# Mutating a nanobody against a FimD/PapC C-terminal domain

The surface that this nanobody covers is a patch of β-strands and adjoining loops, where isoleucines, glycines and aromatic side chains lie alongside acidic and basic ones. It belongs to a FimD/PapC C-terminal domain-containing protein from Morganellaceae, and the sequence used may be a single domain of it.

Target sequence: MLKGEKAFAIIRLADNSYPPFGSIISNAKGRELGIISDDGFAWLTGINPNEEIRVSWGAEQQCVAKLPNKIEPSNKILLLCEK

Starting nanobody: QVQLQESGGGLVQAGGSLRLSCAASGSTSSIIFTGWYRQAPGKEREFVAGIYVSGKIYYADSVKGRFTISRDNAKNTVYLQMNSLKPEDTAVYYCAVFAPIDDDDDDDDDGYIIYWGQGTQVTVSS

Predicted complex (target, then binder):
């Protein structure tokens, strides 16, 4: 059972580009919670406020984003993902 | 729960072809994405190709034009046709699906996780 909130997110890198399609999203415990789709879009489940997530698409190609303190499932969350 | 079985790996000379299969069983009607990932020794896993339930398909740049992903819904199987293989394609290839957690019940079927196969080795000799 995966406990936590749910949200649609748009993941952006510092240069406003997106992680590649197929990038894996995981939490600090290593649980894999999502996959990057078109335009950095991802459906995330089992997430918690203020939690850190990691997005990875290969060797040394990773970034980290922090979830907001309030997660509203009906809205898209824009997340800045930093190396 | 979804269970995945990869097959079709093996040893092939550069320039050759292989076809990988990923057969899914269990709660397969709710899979929204199936993808192939690969991991060479000492390297991190990387995306290869994927197909969404809508039929939309994506490839990593390194395999475009050489690899083709396809799906047979009647068999719950996704294939990866790999042509023009190169030594740098040598890796363990994993099938992955993004699908609901089949937990108990009352279902609130909102949670999704990634299910992985055990992998199949592809070795391309020069």
């Amino acid at each position: 059972m995966l406990k936590g909130e749910k949200a649609f997110a748009i993941i952006r890198l510092a240069d406003n580009s997106y992680p590649p399609f197929g990038s894996i999203i995981s939490n600090a415990k290593g649980r894999e919670l999502g996959i990057i789709s078109d335009d950095g879009f991802a459906w995330l489940t089992g997430i918690n406020p203020n939690e850190e997530i990691r997005v990875s698409w290969g060797a040394e190609q990773q970034c980290v984003a922090k979830l907001p303190n309030k997660i509203e499932p009906s809205n898209k969350i824009l997340l800045l993902c930093e190396k | 729960q979804v269970q995945l079985q990869e097959s079709g790996g093996g040893l092939v000379q550069a320039g050759g072809s292989l076809r990988l299969s990923c057969a899914a069983s269990g709660s397969t009607s709710s899979i929204i994405f199936t993808g192939w990932y690969r991991q060479a020794p000492g390297k991190e896993r990387e995306f290869v190709a994927g197909i969404y339930v809508s039929g939309k398909i994506y490839y990593a740049d390194s395999v475009k034009g050489r690899f083709t992903i396809s799906r047979d819904n009647a068999k719950n199987t996704v294939y990866l046709q790999m042509n023009s293989l190169k030594p740098e394609d040598t890796a363990v290839y994993y099938c992955a699906v993004f699908a609901p957690i089949d937990d108990d019940d009352d279902d609130d079927d909102d949670g999704y996780i990634i299910y992985w196969g055990q992998g199949t080795q592809v070795t391309v000799s020069s």

All structures and outcomes here are computed predictions, with no experimental measurements. Residues are numbered sequentially along each chain, without an antibody numbering scheme.

The starting nanobody meets the target with its framework and all three complementarity-determining regions (CDRs). A script chooses the mutations, and each trial is built on and compared with the working design, the best one so far.

## Trial 1: p.Phe33Asp

With p.Phe33Asp in CDR1, the variant greatly underperforms the starting design in silico. The binder's Phe33 rests against target Phe21 and Ile35, whereas the aspartate variant has no reliable predicted placement. Putting a carboxylate against these nonpolar side chains probably costs both hydrophobic packing and hydration. Phe33 stays.

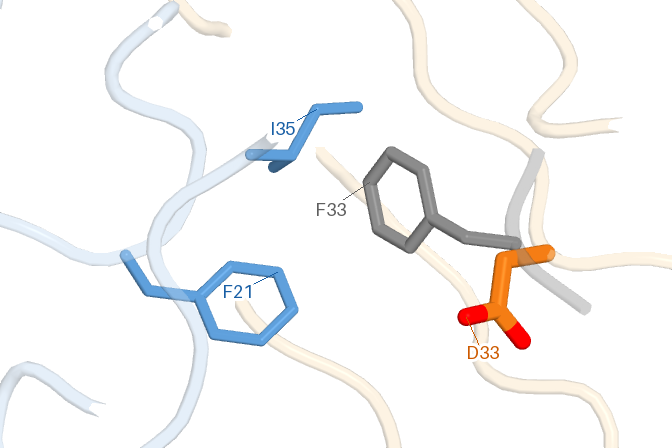
The p.Phe33Asp variant is laid onto the earlier pose, with the old side chain gray, the new one orange, and target Phe21 and Ile35 blue. Here and below, any dashes link polar atoms that lie close in one sampled model; some don't hold up in repeat predictions, and the text doesn't count them.

## Trial 2: p.Gly111Arg

The CDR3 mutation p.Gly111Arg performs about level with the working design in silico. Glycine only grazes target Lys6 and Thr45. Arginine lies against target Leu2 instead, while binder Ile101 loses its own contact with that leucine. The exchange may simply cancel out, and Gly111 is kept.

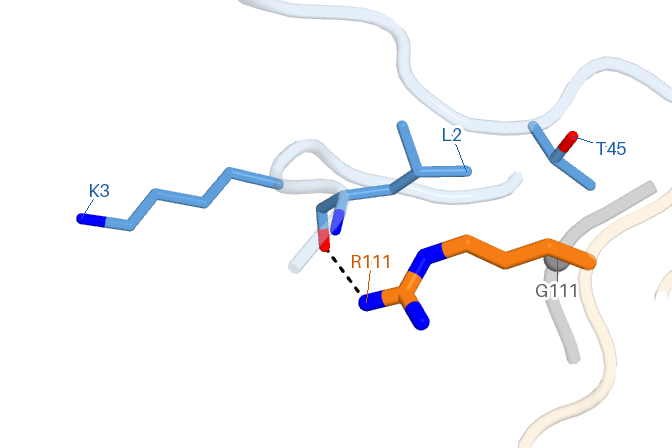
Close-up of p.Gly111Arg with target Leu2, Lys3 and Thr45.

## Trial 3: p.Phe98Ser

Introducing p.Phe98Ser in CDR3 gives a variant that underperforms by a wide margin in silico. The original ring covers target Gly34 and Ile35, and with serine the docking becomes uncertain. Glycine leaves a strand's backbone accessible to a broad side chain, and serine is likely too small and polar to cover it. Phe98 remains.

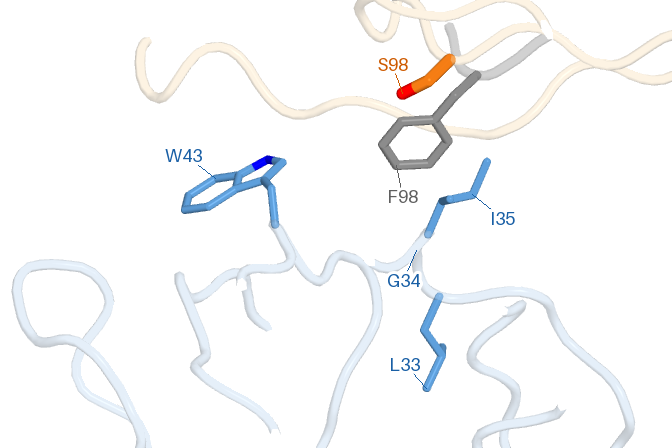
The site of p.Phe98Ser beside target Leu33, Gly34, Ile35 and Trp43.

## Trial 4: p.Tyr52Val and p.Ile114Glu

Together, p.Tyr52Val in CDR2 and p.Ile114Glu in CDR3 underperform heavily in silico. Binder Tyr52 touches target Phe21 and hydrogen-bonds to Ser37, while binder Ile114 sits among target Ile24, Glu32 and Ile35. No dependable complex emerges for the variant. A glutamate between hydrophobic residues and another acid is a plausible cause, although this trial cannot separate the mutations. Neither is kept.

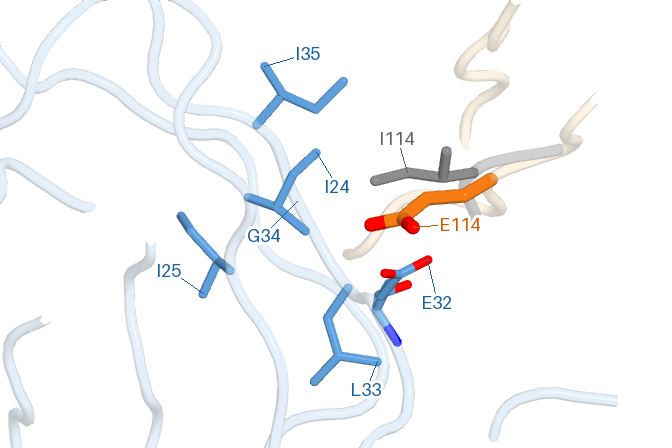
View of p.Ile114Glu, laid onto the earlier pose, with target residues including Ile24, Glu32 and Ile35.

## Trial 5: p.Tyr112Asp

In CDR3, p.Tyr112Asp underperforms the working design in silico. The tyrosine leans on target Trp43 and makes a backbone hydrogen bond with target Thr45. With aspartate, the binder's position is no longer well defined, perhaps because the large ring helps seat this stretch of the loop. Tyr112 stays.

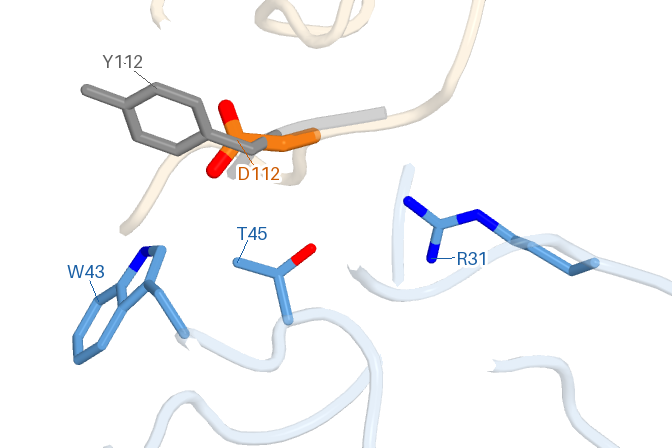
Target Arg31, Trp43 and Thr45 are drawn around p.Tyr112Asp.

## Trial 6: p.Tyr52Phe and p.Ile101Thr

The pairing of p.Tyr52Phe in CDR2 with p.Ile101Thr in CDR3 outperforms the working design in silico. Phe52 gives up the hydrogen bond to target Ser37 but still packs against that serine and Phe21. Thr101 only brushes target Leu2, where isoleucine makes fuller contact. These reduced contacts do not explain the gain, and neither mutation can be credited alone. Both enter the working design.

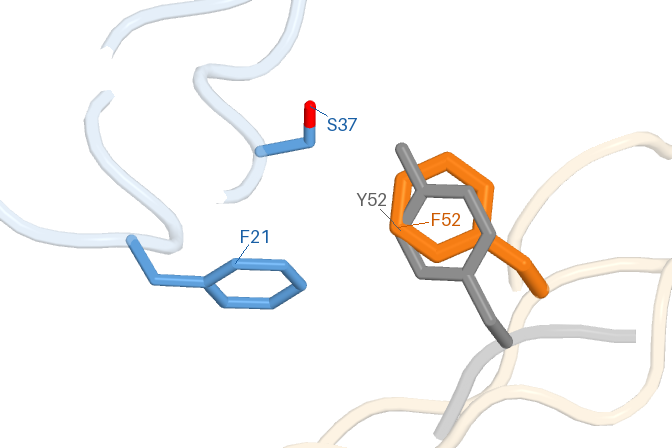
Close-up of p.Tyr52Phe with target Phe21 and Ser37.

## Trial 7: p.Tyr112Leu

A variant carrying p.Tyr112Leu in CDR3 underperforms severely in silico. In the working design, Tyr112 has a backbone hydrogen bond with target Thr45; with leucine, the prediction does not settle on a trustworthy arrangement. Hydrophobicity alone seems insufficient here, and a branched side chain may support the loop less well than a flat ring. The mutation is dropped.

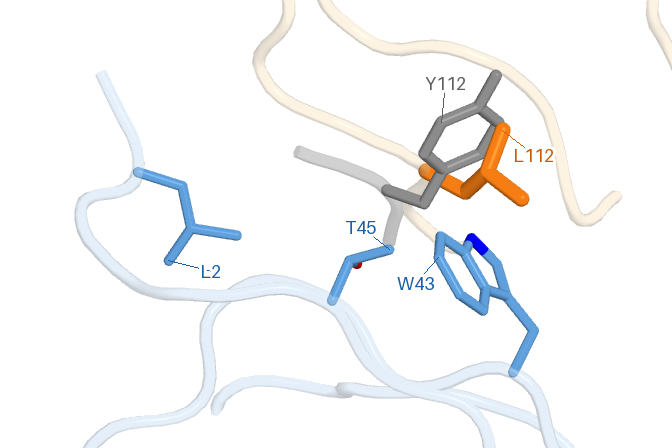
The site of p.Tyr112Leu with target Leu2, Trp43 and Thr45.

## Trial 8: p.Tyr112Phe

At the same position, p.Tyr112Phe underperforms in silico. Phenylalanine preserves the backbone hydrogen bond to target Thr45 and also packs against it. However, binder Ile113 loses contact with target Arg31, and binder Ile114 loses its backbone hydrogen bond with target Glu32. The tyrosine hydroxyl may therefore help position the neighbouring segment. Tyr112 is retained.

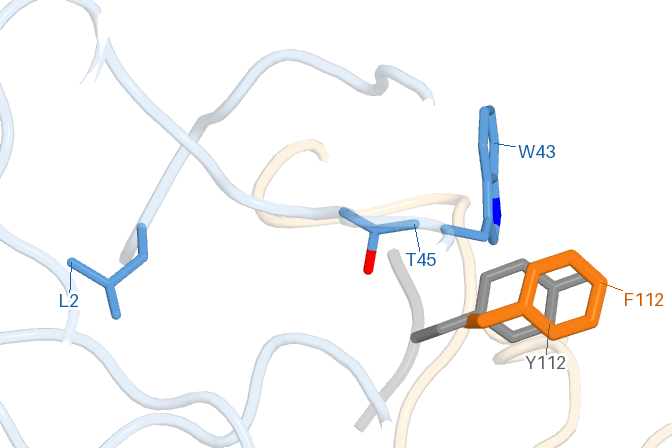
View of p.Tyr112Phe alongside target Leu2, Trp43 and Thr45.

## Trial 9: p.Tyr58Asp

With p.Tyr58Asp in CDR2, the binder outperforms the working design in silico. Tyrosine contacts target Phe21 and hydrogen-bonds to target Asp38. Aspartate still touches Phe21 but brings a like charge near Asp38, which is normally unfavorable.

Elsewhere, binder Phe52 gains target Ile35 and binder Tyr112 gains packing against target Thr45. Binder Phe33 and Ile113 part from target Phe21 and Arg31, respectively, and the backbone bond between binder Ile114 and target Glu32 disappears. The benefit may come from this wider resettling, though the contacts give no clear explanation. Asp58 is carried forward.

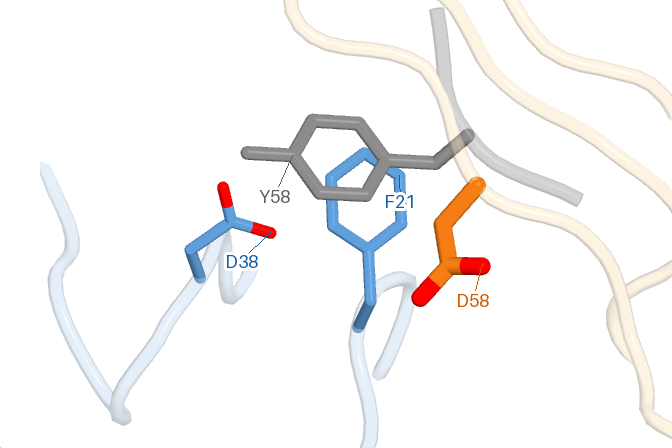
Target Phe21 and Asp38 are shown with p.Tyr58Asp.

## Trial 10: p.Asp106Tyr

The mutation p.Asp106Tyr, within the aspartate run of CDR3, outperforms the working design in silico. Asp106 has no persistent partner on the target, whereas tyrosine lies against target Arg31. An aromatic ring can pack along an arginine's aliphatic stem or flat guanidinium group, which plausibly gives the loop another foothold. Tyr106 joins the working design.

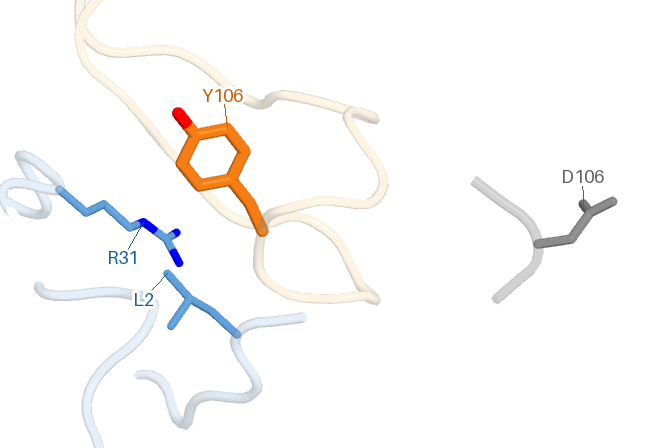
View of p.Asp106Tyr with target Leu2 and Arg31, the old binder laid onto the new pose.

## Trial 11: p.Thr101Val

Changing CDR3 by p.Thr101Val makes the design underperform in silico. Threonine has no lasting target contact at this stage. Valine, similar in size but nonpolar, engages target Leu2, while binder Tyr106 loses target Arg31. A hydrophobic residue here may draw the loop away from a more useful contact. Thr101 stays.

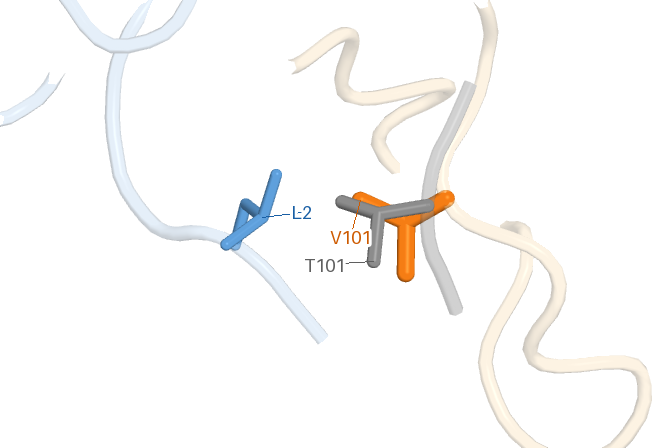
Close-up of p.Thr101Val with target Leu2.

## Trial 12: p.Tyr106Leu

In silico, p.Tyr106Leu in CDR3 roughly matches the working design. Leucine packs against target Arg31 as tyrosine does, and binder Ile32 picks up a contact with target Trp43. This suggests that nonpolar bulk can serve here without an aromatic ring. With no clear gain, the working design keeps Tyr106.

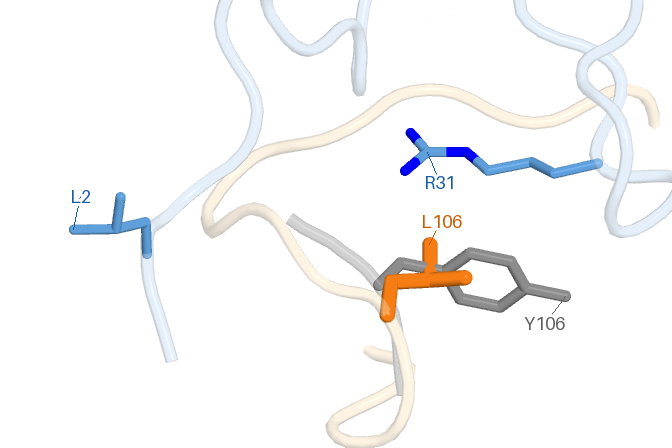
The site of p.Tyr106Leu beside target Leu2 and Arg31.

## Trial 13: p.Asp58Leu

The CDR2 variant p.Asp58Leu underperforms greatly in silico. Aspartate touches target Phe21, but the leucine variant cannot be placed with confidence. Leucine would ordinarily suit an aromatic neighbour, so that contact does not explain the result. Both tyrosine and aspartate have polar ends, which this position may prefer. Asp58 remains.

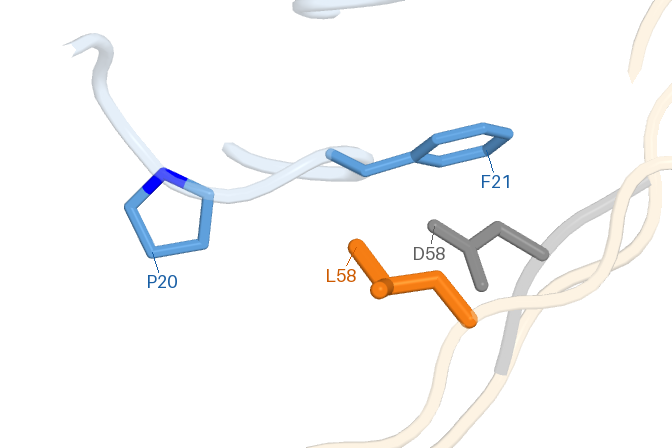
View of p.Asp58Leu with target Pro20 and Phe21.

## Trial 14: p.Gly50Phe and p.Asp105Met

Combining p.Gly50Phe in CDR2 with p.Asp105Met in CDR3 yields a design that underperforms by a large margin in silico. Gly50 lightly touches target Phe21, and Asp105 has no stable target contact. The variant's binding geometry is unresolved. A ring at position 50 may crowd the space that target Phe21 occupies, but an effect of the methionine cannot be excluded. Both mutations are discarded.

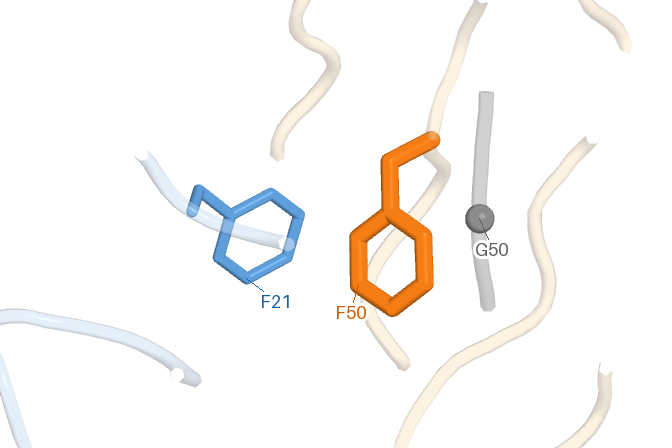
Target Phe21 is drawn beside p.Gly50Phe.

## Trial 15: p.Phe52Val

With p.Phe52Val in CDR2, performance in silico is essentially unchanged. Phenylalanine reaches target Phe21, Ile35 and Ser37, while valine reaches only Phe21. Binder Lys56 also loses its salt bridge to target Asp38, but binder Phe33 regains target Phe21, possibly compensating. This tolerance points toward p.Ile114Glu as the main problem in trial 4, although the background differs. Phe52 is kept.

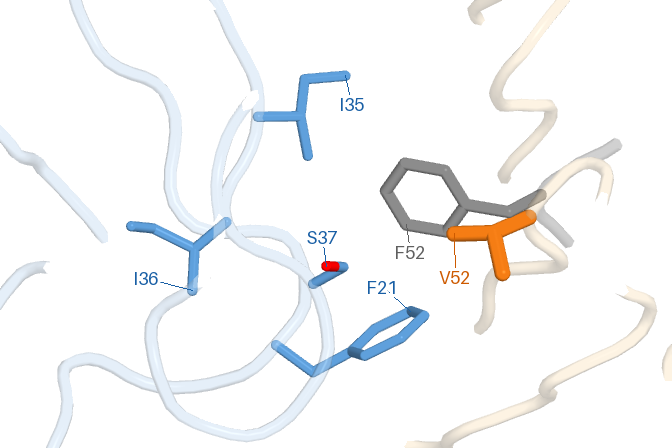
Close-up of p.Phe52Val with target Phe21, Ile35, Ile36 and Ser37.

## Trial 16: p.Tyr112Leu and p.Ile114Leu

The CDR3 pair p.Tyr112Leu and p.Ile114Leu underperforms sharply in silico. Leu112 still touches target Thr45 but lacks the tyrosine's backbone hydrogen bonds to target Arg31 and Thr45. Leu114 retains target Ile24 and Glu32 but loses Ile35.

Target Glu32 also loses its salt bridge with binder Arg45 and its hydrogen bond with binder Trp116, and binder Asp109 loses its backbone bond to target Lys6. Although binder Phe33 regains target Phe21, the polar network appears to loosen. Since p.Tyr112Leu alone does badly in trial 7, the effect of p.Ile114Leu is unclear. Neither is adopted.

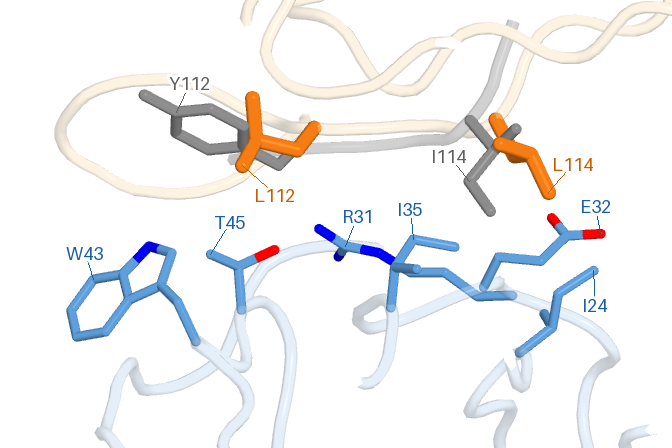
View of p.Tyr112Leu and p.Ile114Leu with target Ile24, Arg31, Glu32, Ile35, Trp43 and Thr45.

## Trial 17: p.Tyr106Glu

Placing p.Tyr106Glu in CDR3 causes the binder to underperform in silico. The tyrosine's packing against target Arg31 gives way to a glancing contact with target Met1. Binder Tyr112 loses its backbone bond to target Thr45, and binder Trp116 its packing against target Glu32. The backbone bond to target Lys6 shifts from binder Asp109 to Asp110, and binder Ile32 gains target Trp43. As with aspartate, an opposite charge seems insufficient to engage Arg31. Tyr106 stays.

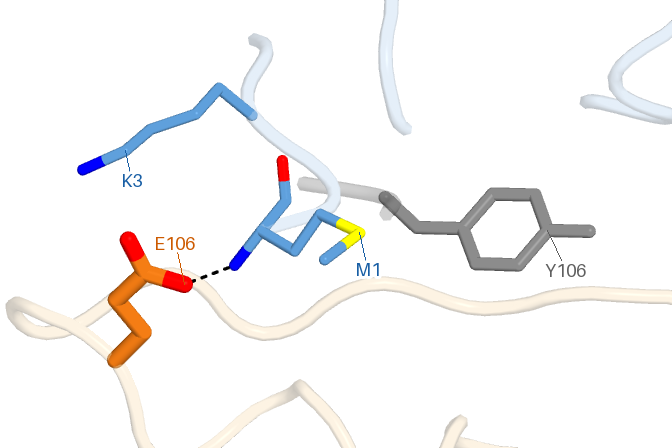
The site of p.Tyr106Glu with target Met1 and Lys3, the old binder laid onto the new pose.

## Trial 18: p.Tyr106Arg

At the same CDR3 position, p.Tyr106Arg underperforms the working design in silico. Tyrosine rests on target Arg31, whereas arginine finds no consistent partner, possibly because the like charges repel. The salt bridge from binder Arg45 to target Glu32 disappears, as do the backbone bonds from binder Asp109 and Tyr112 to target Lys6 and Arg31, respectively. Tyr106 is retained.

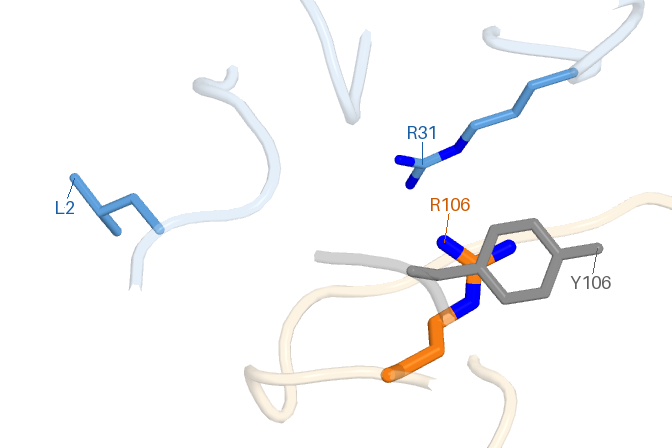
Close-up of p.Tyr106Arg with target Leu2 and Arg31.

## The final design

The best design overall carries p.Tyr52Phe, p.Tyr58Asp, p.Ile101Thr and p.Asp106Tyr. It far outperforms the starting nanobody in silico, and its interface is predicted with confidence.

Final sequence: QVQLQESGGGLVQAGGSLRLSCAASGSTSSIIFTGWYRQAPGKEREFVAGIFVSGKIDYADSVKGRFTISRDNAKNTVYLQMNSLKPEDTAVYYCAVFAPTDDDDYDDDDGYIIYWGQGTQVTVSS

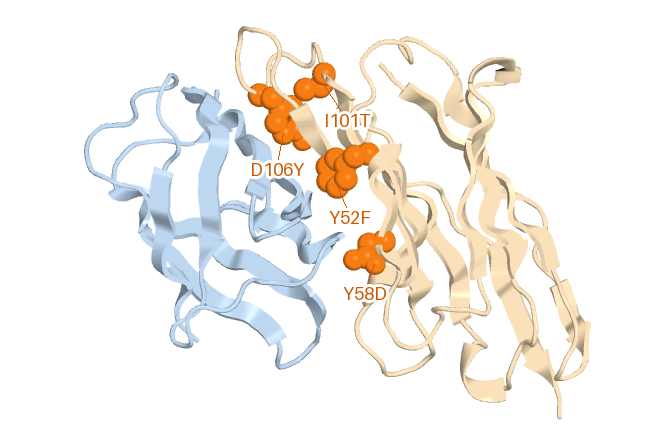
The whole final complex, with the target pale blue, the binder pale orange, and side chains that differ from the start as orange spheres.

## What this target wants from a binder

The predictions favor hydrophobic cover over target Phe21, Ile24, Gly34 and Ile35. Binder Phe33 and Phe98 appear central, since a small polar or charged replacement is very costly. Ile114 probably belongs with them, although it is never mutated alone. Framework Tyr37, Arg45, Phe47 and Trp116 add packing and polar contacts in the model but remain untested.

In CDR3, the predictions favor tyrosine at position 112, where even phenylalanine falls short. Position 106 does best with a bulky, uncharged side chain, tyrosine or leucine, against target Arg31, and position 101 prefers threonine to valine. In CDR2, position 52 accepts phenylalanine or valine, while position 58 favors aspartate over tyrosine and strongly over leucine, for reasons the contacts leave open.

The computed results argue against charge at binder positions 33, 106 and 112 and, less certainly, against an acid at 114 or bulk at 50. They also favor judging each mutation across the whole interface, because a new local contact can come with losses elsewhere.